The target, a VapC9 PIN-like domain-containing protein from a Thermoproteota archaeon: MDELEMSRLLVLDSSVLFAIFEKDVPIDLSSIIDLVHPKRLVILSPCVEEIEGKMESGSLRERSIARSIIATIRKLGIDEEECELEVCDEAIISYCRGKRNVVVATLDNELKNRLLKEGIAVIYLRASKKPVLEEPQV

The starting nanobody: QVQLVESGGGLVQPGGRLRLSCAASGFTFSGYNMQWYRQSPGTERELVAAIYPDTDETDYGDSVKGRFTISRDNAKTTVYLEMNSLKPEDTATYYCSALNESGEYWGRGTQVTVSS

Backbone model:
């Protein structure tokens, strides 16, 4: 195993964090971490702002999940990286462009496809609801 | 080995009050979002109250806000639901739940019946 795979950053899209807490699919954060063994967990500031927006609006369940996510980010020391872009998906693509040491976890098929075209590795859910690490084509 | 055990349910008249307790064991209690759900026959479970692990902030469903109070005692590993001004529509089985990034746990429930 080369050093790049051992020193990767795991970038978390808000969609995967919501899925982990909604419990609609059998996914947890440890299973994602175990696929990558990242040196750091990262979330971008527009993605945190999206989650924080849900804390103030939505149903009680949506607010409770959003607040649980924010507490987990704090508890696990997930690094918030500032980004000038306001949209979470665009911030992720911009942050990852040109980096060879990042993996993005997302449930958004459009974001996944965009990231793979940019040469960025992605963790997503297959139809079986199992998380899968996909490396980009050479 | 995780257990959540609810108690304090019963029959009460409209306008009455009850205090539910949920004793927890087998996990690190202070790290969980502790929740009360309720379910009437033929309906989906409804989240009615939550208390968060890092700030002890609380949140409530619109139908119970101002009438119900959730609280926790980390030393006793117990979460409470104080229910005031009870209405017939509050009749349900009440479930204690614990949620974090690793898991979701449920108690067996306690019945609350509000009837004249």
């Amino acid at each position: 195993m080369d050093e790049l795979e051992m020193s990767r950053l795991l970038v978390l899209d808000s969609s995967v964090l919501f899925a982990i807490f909604e419990k609609d699919v059998p996914i947890d954060l440890s299973s994602i971490i175990d696929l990558v063994h990242p040196k750091r967990l990262v979330i971008l500031s527009p993605c945190v702002e999206e989650i924080e927006g849900k804390m103030e609006s939505g149903s009680l369940r949506e607010r409770s999940i959003a607040r649980s996510i924010i507490a987990t980010i704090r508890k696990l020391g997930i690094d918030e990286e500032e980004c000038e872009l306001e949209v979470c998906d665009e911030a992720i693509i911009s942050y990852c462009r040109g980096k060879r040491n990042v993996v993005v976890a997302t449930l958004d098929n459009e974001l996944k496809n965009r990231l793979l075209k940019e040469g960025i590795a992605v963790i997503y859910l297959r139809a079986s609801k199992k998380p899968v690490l996909e490396e980009p084509q050479v | 080995q995780v257990q959540l055990v609810e108690s304090g349910g019963g029959l009460v008249q409209p306008g009455g009050r009850l205090r539910l307790s949920c004793a927890a064991s087998g996990f690190t209690f202070s790290g969980y979002n502790m929740q009360w759900y309720r379910q009437s026959p033929g309906t989906e479970r409804e989240l009615v109250a939550a208390i968060y692990p890092d700030t002890d902030e609380t949140d409530y469903g619109d139908s119970v806000k101002g009438r119900f109070t959730i609280s926790r005692d980390n030393a006793k590993t117990t979460v409470y639901l104080e229910m005031n001004s009870l209405k017939p529509e509050d009749t349900a089985t009440y479930y204690c739940s614990a949620l974090n990034e690793s898991g979701e746990y449920w108690g067996r429930g306690t019945q609350v019946t509000v009837s004249s």

The site is mostly helical, spanning target I20, F21 and a stretch from L60 to L76, with K23 and D28 in loops. Numbering is sequential along each chain, not by an antibody scheme. Every structure, gain and loss described here is a computational estimate, not a measurement. Each round alters the parent sequence, the best binder design so far.

Problem: What happens with D to F at position 54, E to D at 101 and G to Y at 103? In CDR2, D54 forms a salt bridge with target R74. In CDR3, E101 lies against target F21, hydrogen-bonds to T72 and pairs with K75, while G103 grazes K23.

Solution: Computed binding goes down sharply. F54 rests on target K75, Y103 adds little, and the shorter D101 sits near the like-charged target D28. Losing the salt bridges probably hurts.

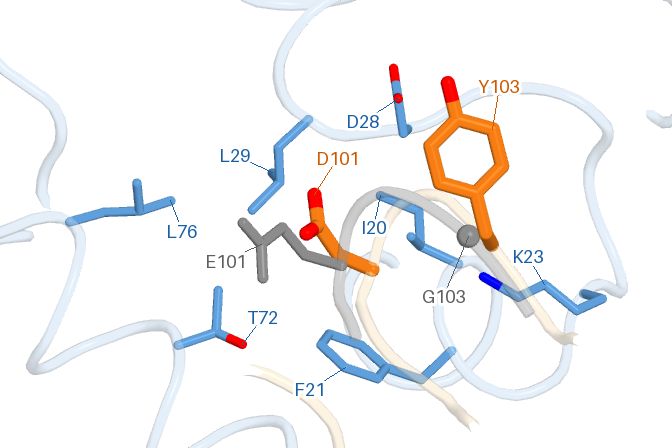
E to D at 101 and G to Y at 103 near target F21, K23 and D28, with old side chains gray, new ones orange and target residues blue. Dashes in these pictures mark polar contacts in a single prediction; the text counts only contacts that most of the models share.

Problem: How about G to D at position 31, L to D at 99 and E to N at 101? G31 in CDR1 brushes target K75, L99 leans on F21 and K23, and E101 engages F21, T72 and K75.

Solution: The variant is far inferior by the score, with no reliable binding arrangement. A charge beside the target's F21 ring and a missing charge at 101 are both plausible causes.

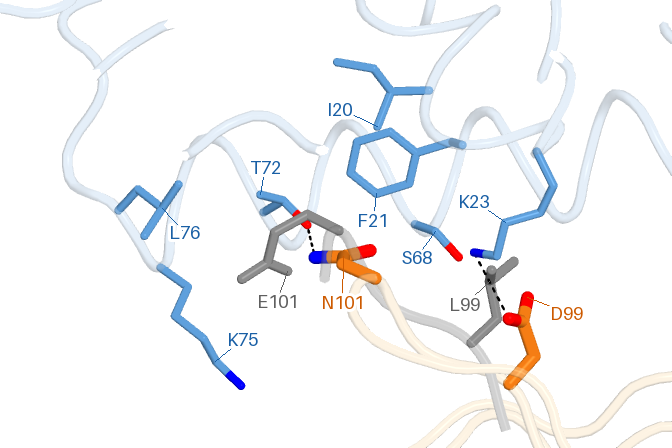
E to N at 101 and L to D at 99 near target F21, K23 and K75.

Problem: What follows from E to G at position 57, L to F at 99 and S to Q at 102? E57 in CDR2 pairs with target R67, L99 meets F21 and K23, and S102 skims K23 and D28.

Solution: The predicted effect is strongly negative. G57 cannot form the salt bridge, F99 trades target K23 for S68, and Q102 stays peripheral. Binder N33 also loses its hydrogen bond to target S64, so several losses may add up.

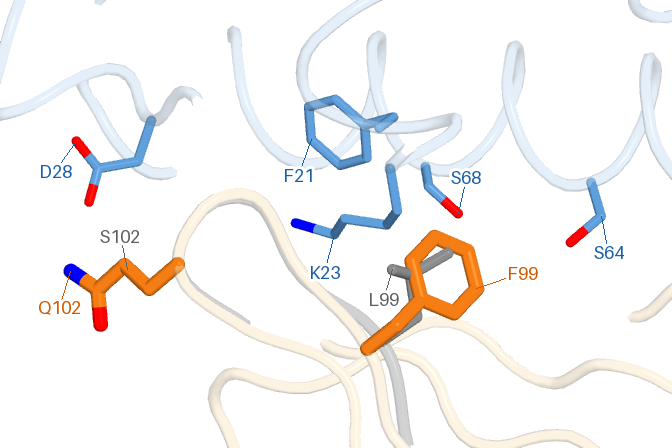
L to F at 99 and S to Q at 102 near target F21, K23 and S68.

Problem: What comes of N to R at position 33, A to Y at 50 and E to G at 57? N33 in CDR1 hydrogen-bonds to target S64 and S68, A50 in CDR2 just reaches S64, and E57 pairs with R67.

Solution: This design badly underperforms in silico and cannot be placed with confidence. Bulky side chains may crowd the helix, and R33 brings positive charge to an arginine-rich surface.

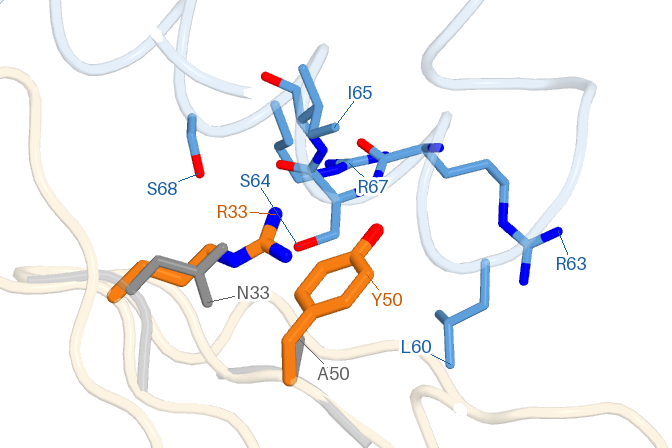
N to R at 33 and A to Y at 50, laid onto the parent's pose near target S64 and S68.

Problem: What if N to R at position 33 comes with Y to S at 52 and D to G at 59? N33 bonds to target S64 and S68. In CDR2, Y52 covers target S64 and R67, while D59 touches L60 and pairs with R63.

Solution: It is expected to be a much weaker binder, and its placement is uncertain. Removing a ring and an acid while adding a positive charge probably suits this basic helix poorly.

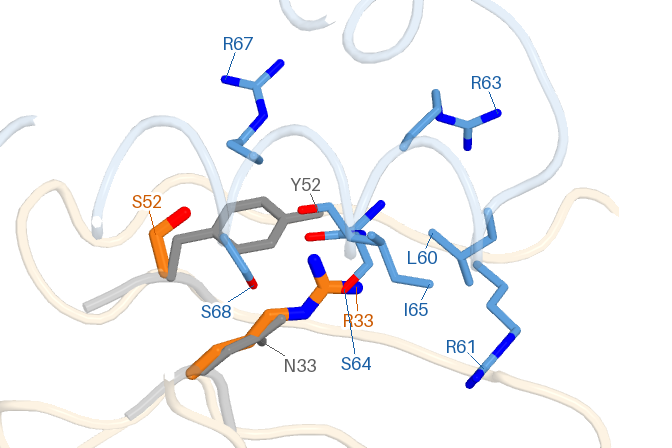
N to R at 33 and Y to S at 52, laid onto the parent's pose near target S64 and R67.

Problem: How do Q to L at position 35, Y to H at 52 and E to Y at 104 fare? Q35 in CDR1 hydrogen-bonds to target S64, Y52 covers S64 and R67, and E104 in CDR3 rests against K23.

Solution: Computed binding goes far down, and no dependable complex emerges. Leucine cannot make the hydrogen bond, histidine is smaller and more polar, and an acid leaves the vicinity of target K23; any could contribute.

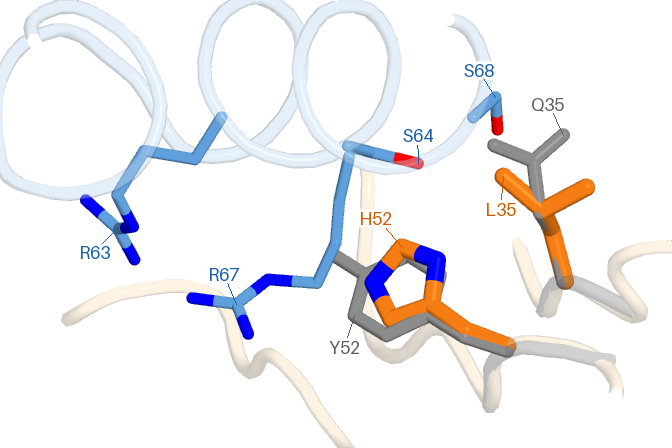
Y to H at 52 and Q to L at 35, laid onto the parent's pose near target S64 and R67.

Problem: What does E to G at position 101 do alone? The glutamate contacts target F21, T72 and K75.

Solution: The predicted effect is large and negative, leaving no trustworthy pose. E101 appears to be an anchor that needs both length and charge, consistent with the earlier D and N variants.

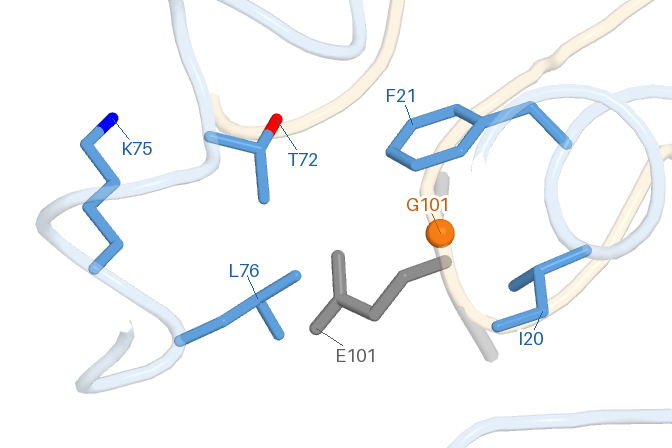
E to G at 101 near target F21, T72 and K75.

Problem: And A to E at position 50, where the alanine only grazes target S64?

Solution: The variant is inferior by the score. E50 presses against target S64 and hydrogen-bonds to it, but binder Y52 loses S64 and binder D54 loses R74. The new contact seems to come at its neighbours' expense.

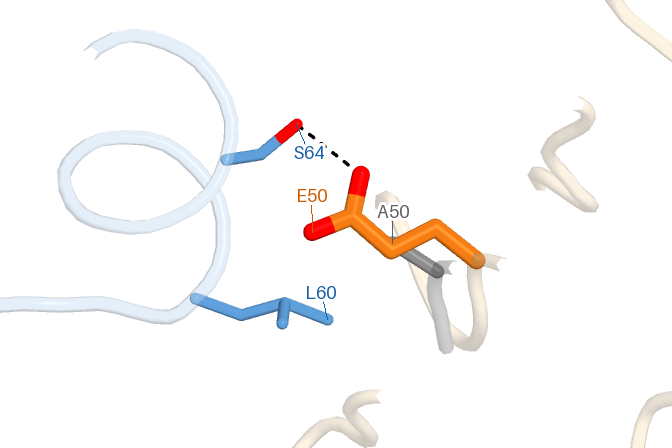
A to E at 50 near target L60 and S64.

Problem: What results from E to D at position 57, E to N at 101 and E to Y at 104? These glutamates meet target R67, the F21/T72/K75 patch and K23, respectively.

Solution: The design underperforms heavily in silico, with no convincing fit. Losing E101 could be enough, so the other changes cannot be judged separately.

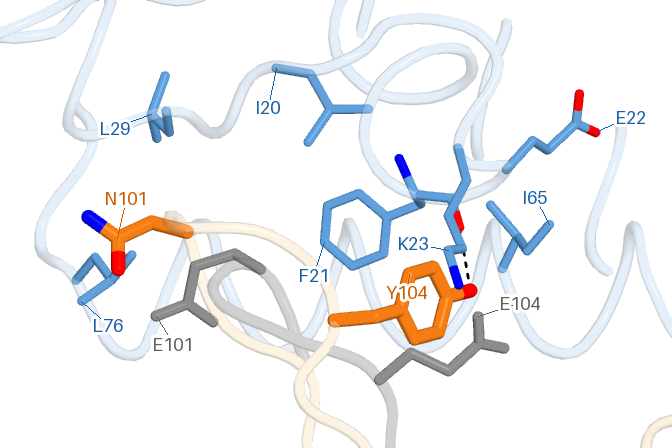
E to N at 101 and E to Y at 104 near target F21 and K23.

Problem: What about E to K at position 57, reversing the charge that pairs with target R67?

Solution: It is expected to be a weaker binder. K57 sits near R67 and probably repels it. Binder D59 picks up a salt bridge to that arginine, which may cushion the loss.

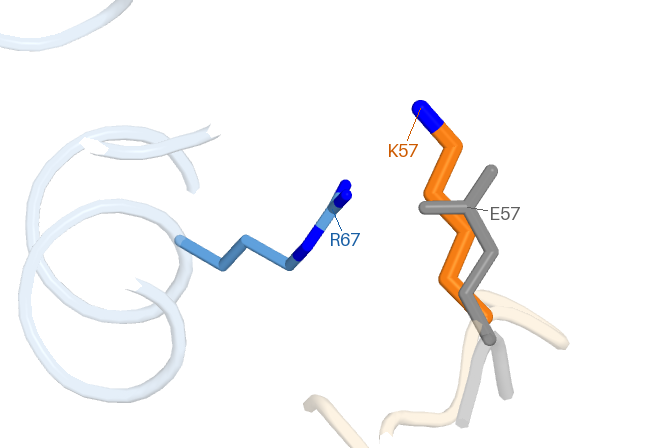
E to K at 57 beside target R67.

Problem: What does Y to F at position 52 bring? The tyrosine lies over target S64 and R67.

Solution: Computed binding goes up, and this becomes the parent sequence. F52 keeps the same partners, so contacts do not explain the gain. Perhaps the ring does the work and the hydroxyl is costly to bury.

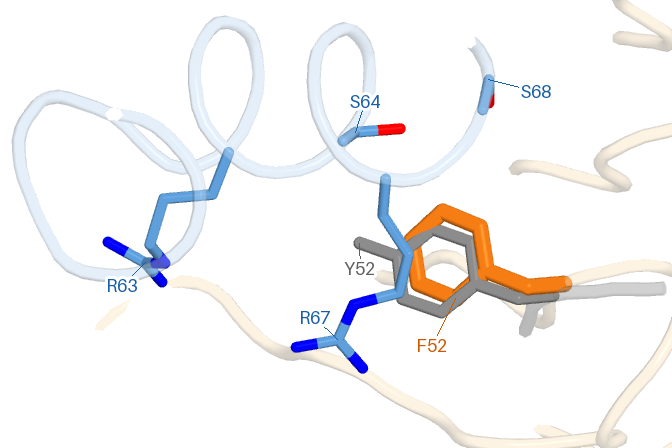
Y to F at 52 near target S64 and R67.

Problem: How do G to E at position 31, N to A at 33 and S to T at 102 turn out? G31 brushes target K75, N33 hydrogen-bonds to S64 and S68, and S102 skims K23.

Solution: The variant is superior by the score, and all three changes are carried forward. E31 lies along target K75 and forms a salt bridge, A33 gives up the hydrogen bonds, and T102 remains marginal. The new charge pair is a plausible reason, though no change is tested alone.

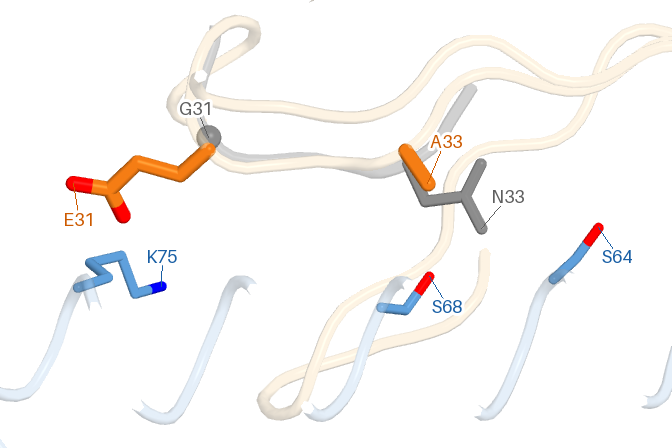
N to A at 33 and G to E at 31 near target S64, S68 and K75.

Problem: What of A to G at position 50, P to W at 53 and D to Q at 54, all in CDR2? In this parent, A50 grazes target S64, P53 rests on A71, and D54 only just reaches R74.

Solution: Computed binding goes down steeply. G50 has no lasting contact, W53 spreads over target S68 and A71, and Q54 meets A71. The added contacts do not explain the drop; replacing proline and introducing glycine may unsettle the loop.

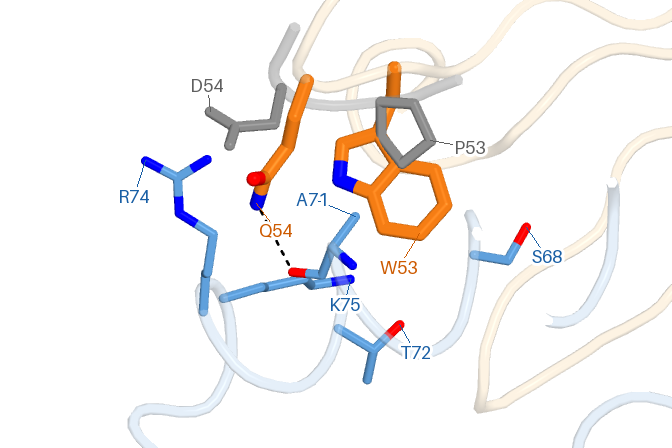
P to W at 53 and D to Q at 54 near target S68, A71 and R74.

Problem: What happens with just D to Q at position 59? The aspartate touches target L60 and pairs with R63.

Solution: The variant is far inferior by the score and has no reliable placement. Glutamine is polar but neutral, suggesting that the charge facing R63 is central.

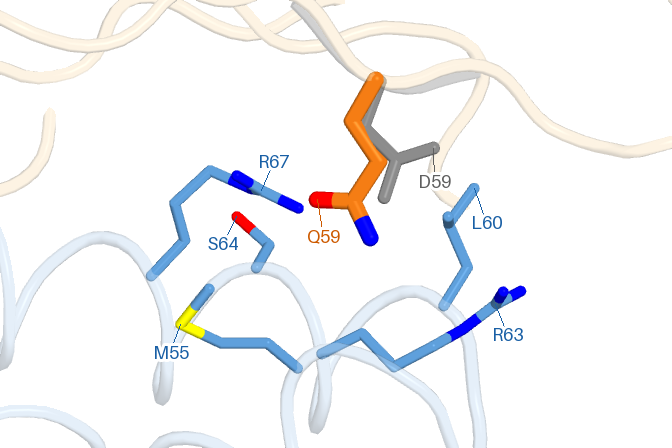
D to Q at 59 near target L60 and R63.

Problem: What if E to G at position 31, F to Y at 52 and T to S at 102 restore the starting residues? E31 pairs with target K75, F52 covers S64 and R67, and T102 skims K23.

Solution: The predicted effect is negative. G31 reaches target K75 through a backbone hydrogen bond, while Y52 keeps the ring's contacts and S102 stays peripheral. The lost salt bridge and restored hydroxyl may both count.

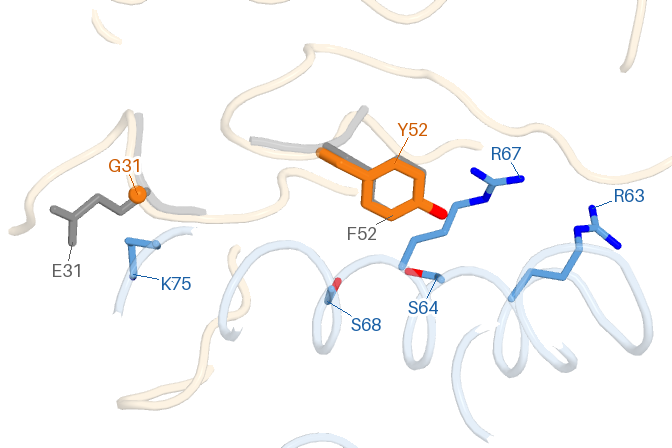
F to Y at 52 and E to G at 31 near target S64, R67 and K75.

Problem: How do A to V at position 50, F to Y at 52 and D to S at 59 fare? A50 grazes target S64, F52 covers S64 and R67, and D59 meets L60 and R63.

Solution: It is expected to be a much weaker binder. V50 settles against target L60 and S64, but S59 loses R63, and binder E31 and P53 lose their salt bridge and A71 contact, respectively. The missing charge at 59 is a likely contributor.

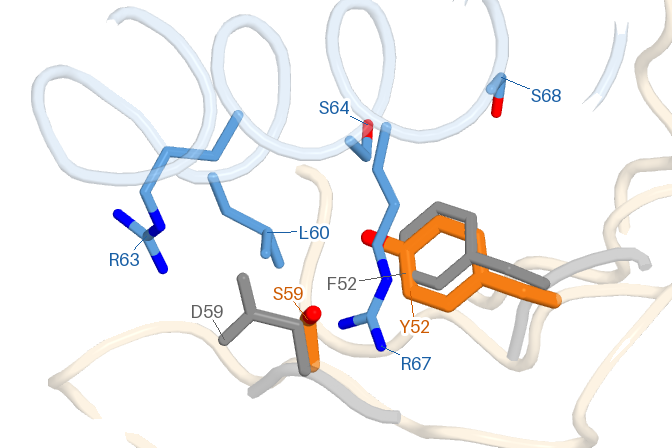
F to Y at 52 and D to S at 59 near target L60, R63 and R67.

The best design carries E31, A33, F52 and T102, and far outperforms the start in silico, with a confidently modelled interface: QVQLVESGGGLVQPGGRLRLSCAASGFTFSEYAMQWYRQSPGTERELVAAIFPDTDETDYGDSVKGRFTISRDNAKTTVYLEMNSLKPEDTATYYCSALNETGEYWGRGTQVTVSS

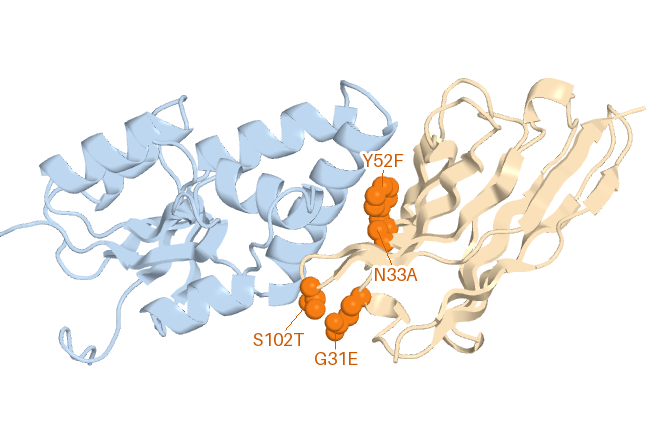
The whole final complex, with the target pale blue, the binder pale orange and side chains that differ from the start as orange spheres.

The predictions favor acids facing this target's basic residues: binder E101 at K75, D59 at R63, E57 at R67 and, less certainly, E31 at K75. They prefer phenylalanine to tyrosine at 52, over target S64 and R67. Binder L99 against F21, P53 against A71, N100 and E104 at K23, and framework Y37, L47 and Y60 along L60, R61 and R63 complete the interface, though none is tested alone. The hydrogen bonds of binder N33 appear dispensable. The predictions argue against removing the acids at 59 and 101, placing a positive charge at 57, or replacing A50, where no variant helps even when it adds contacts.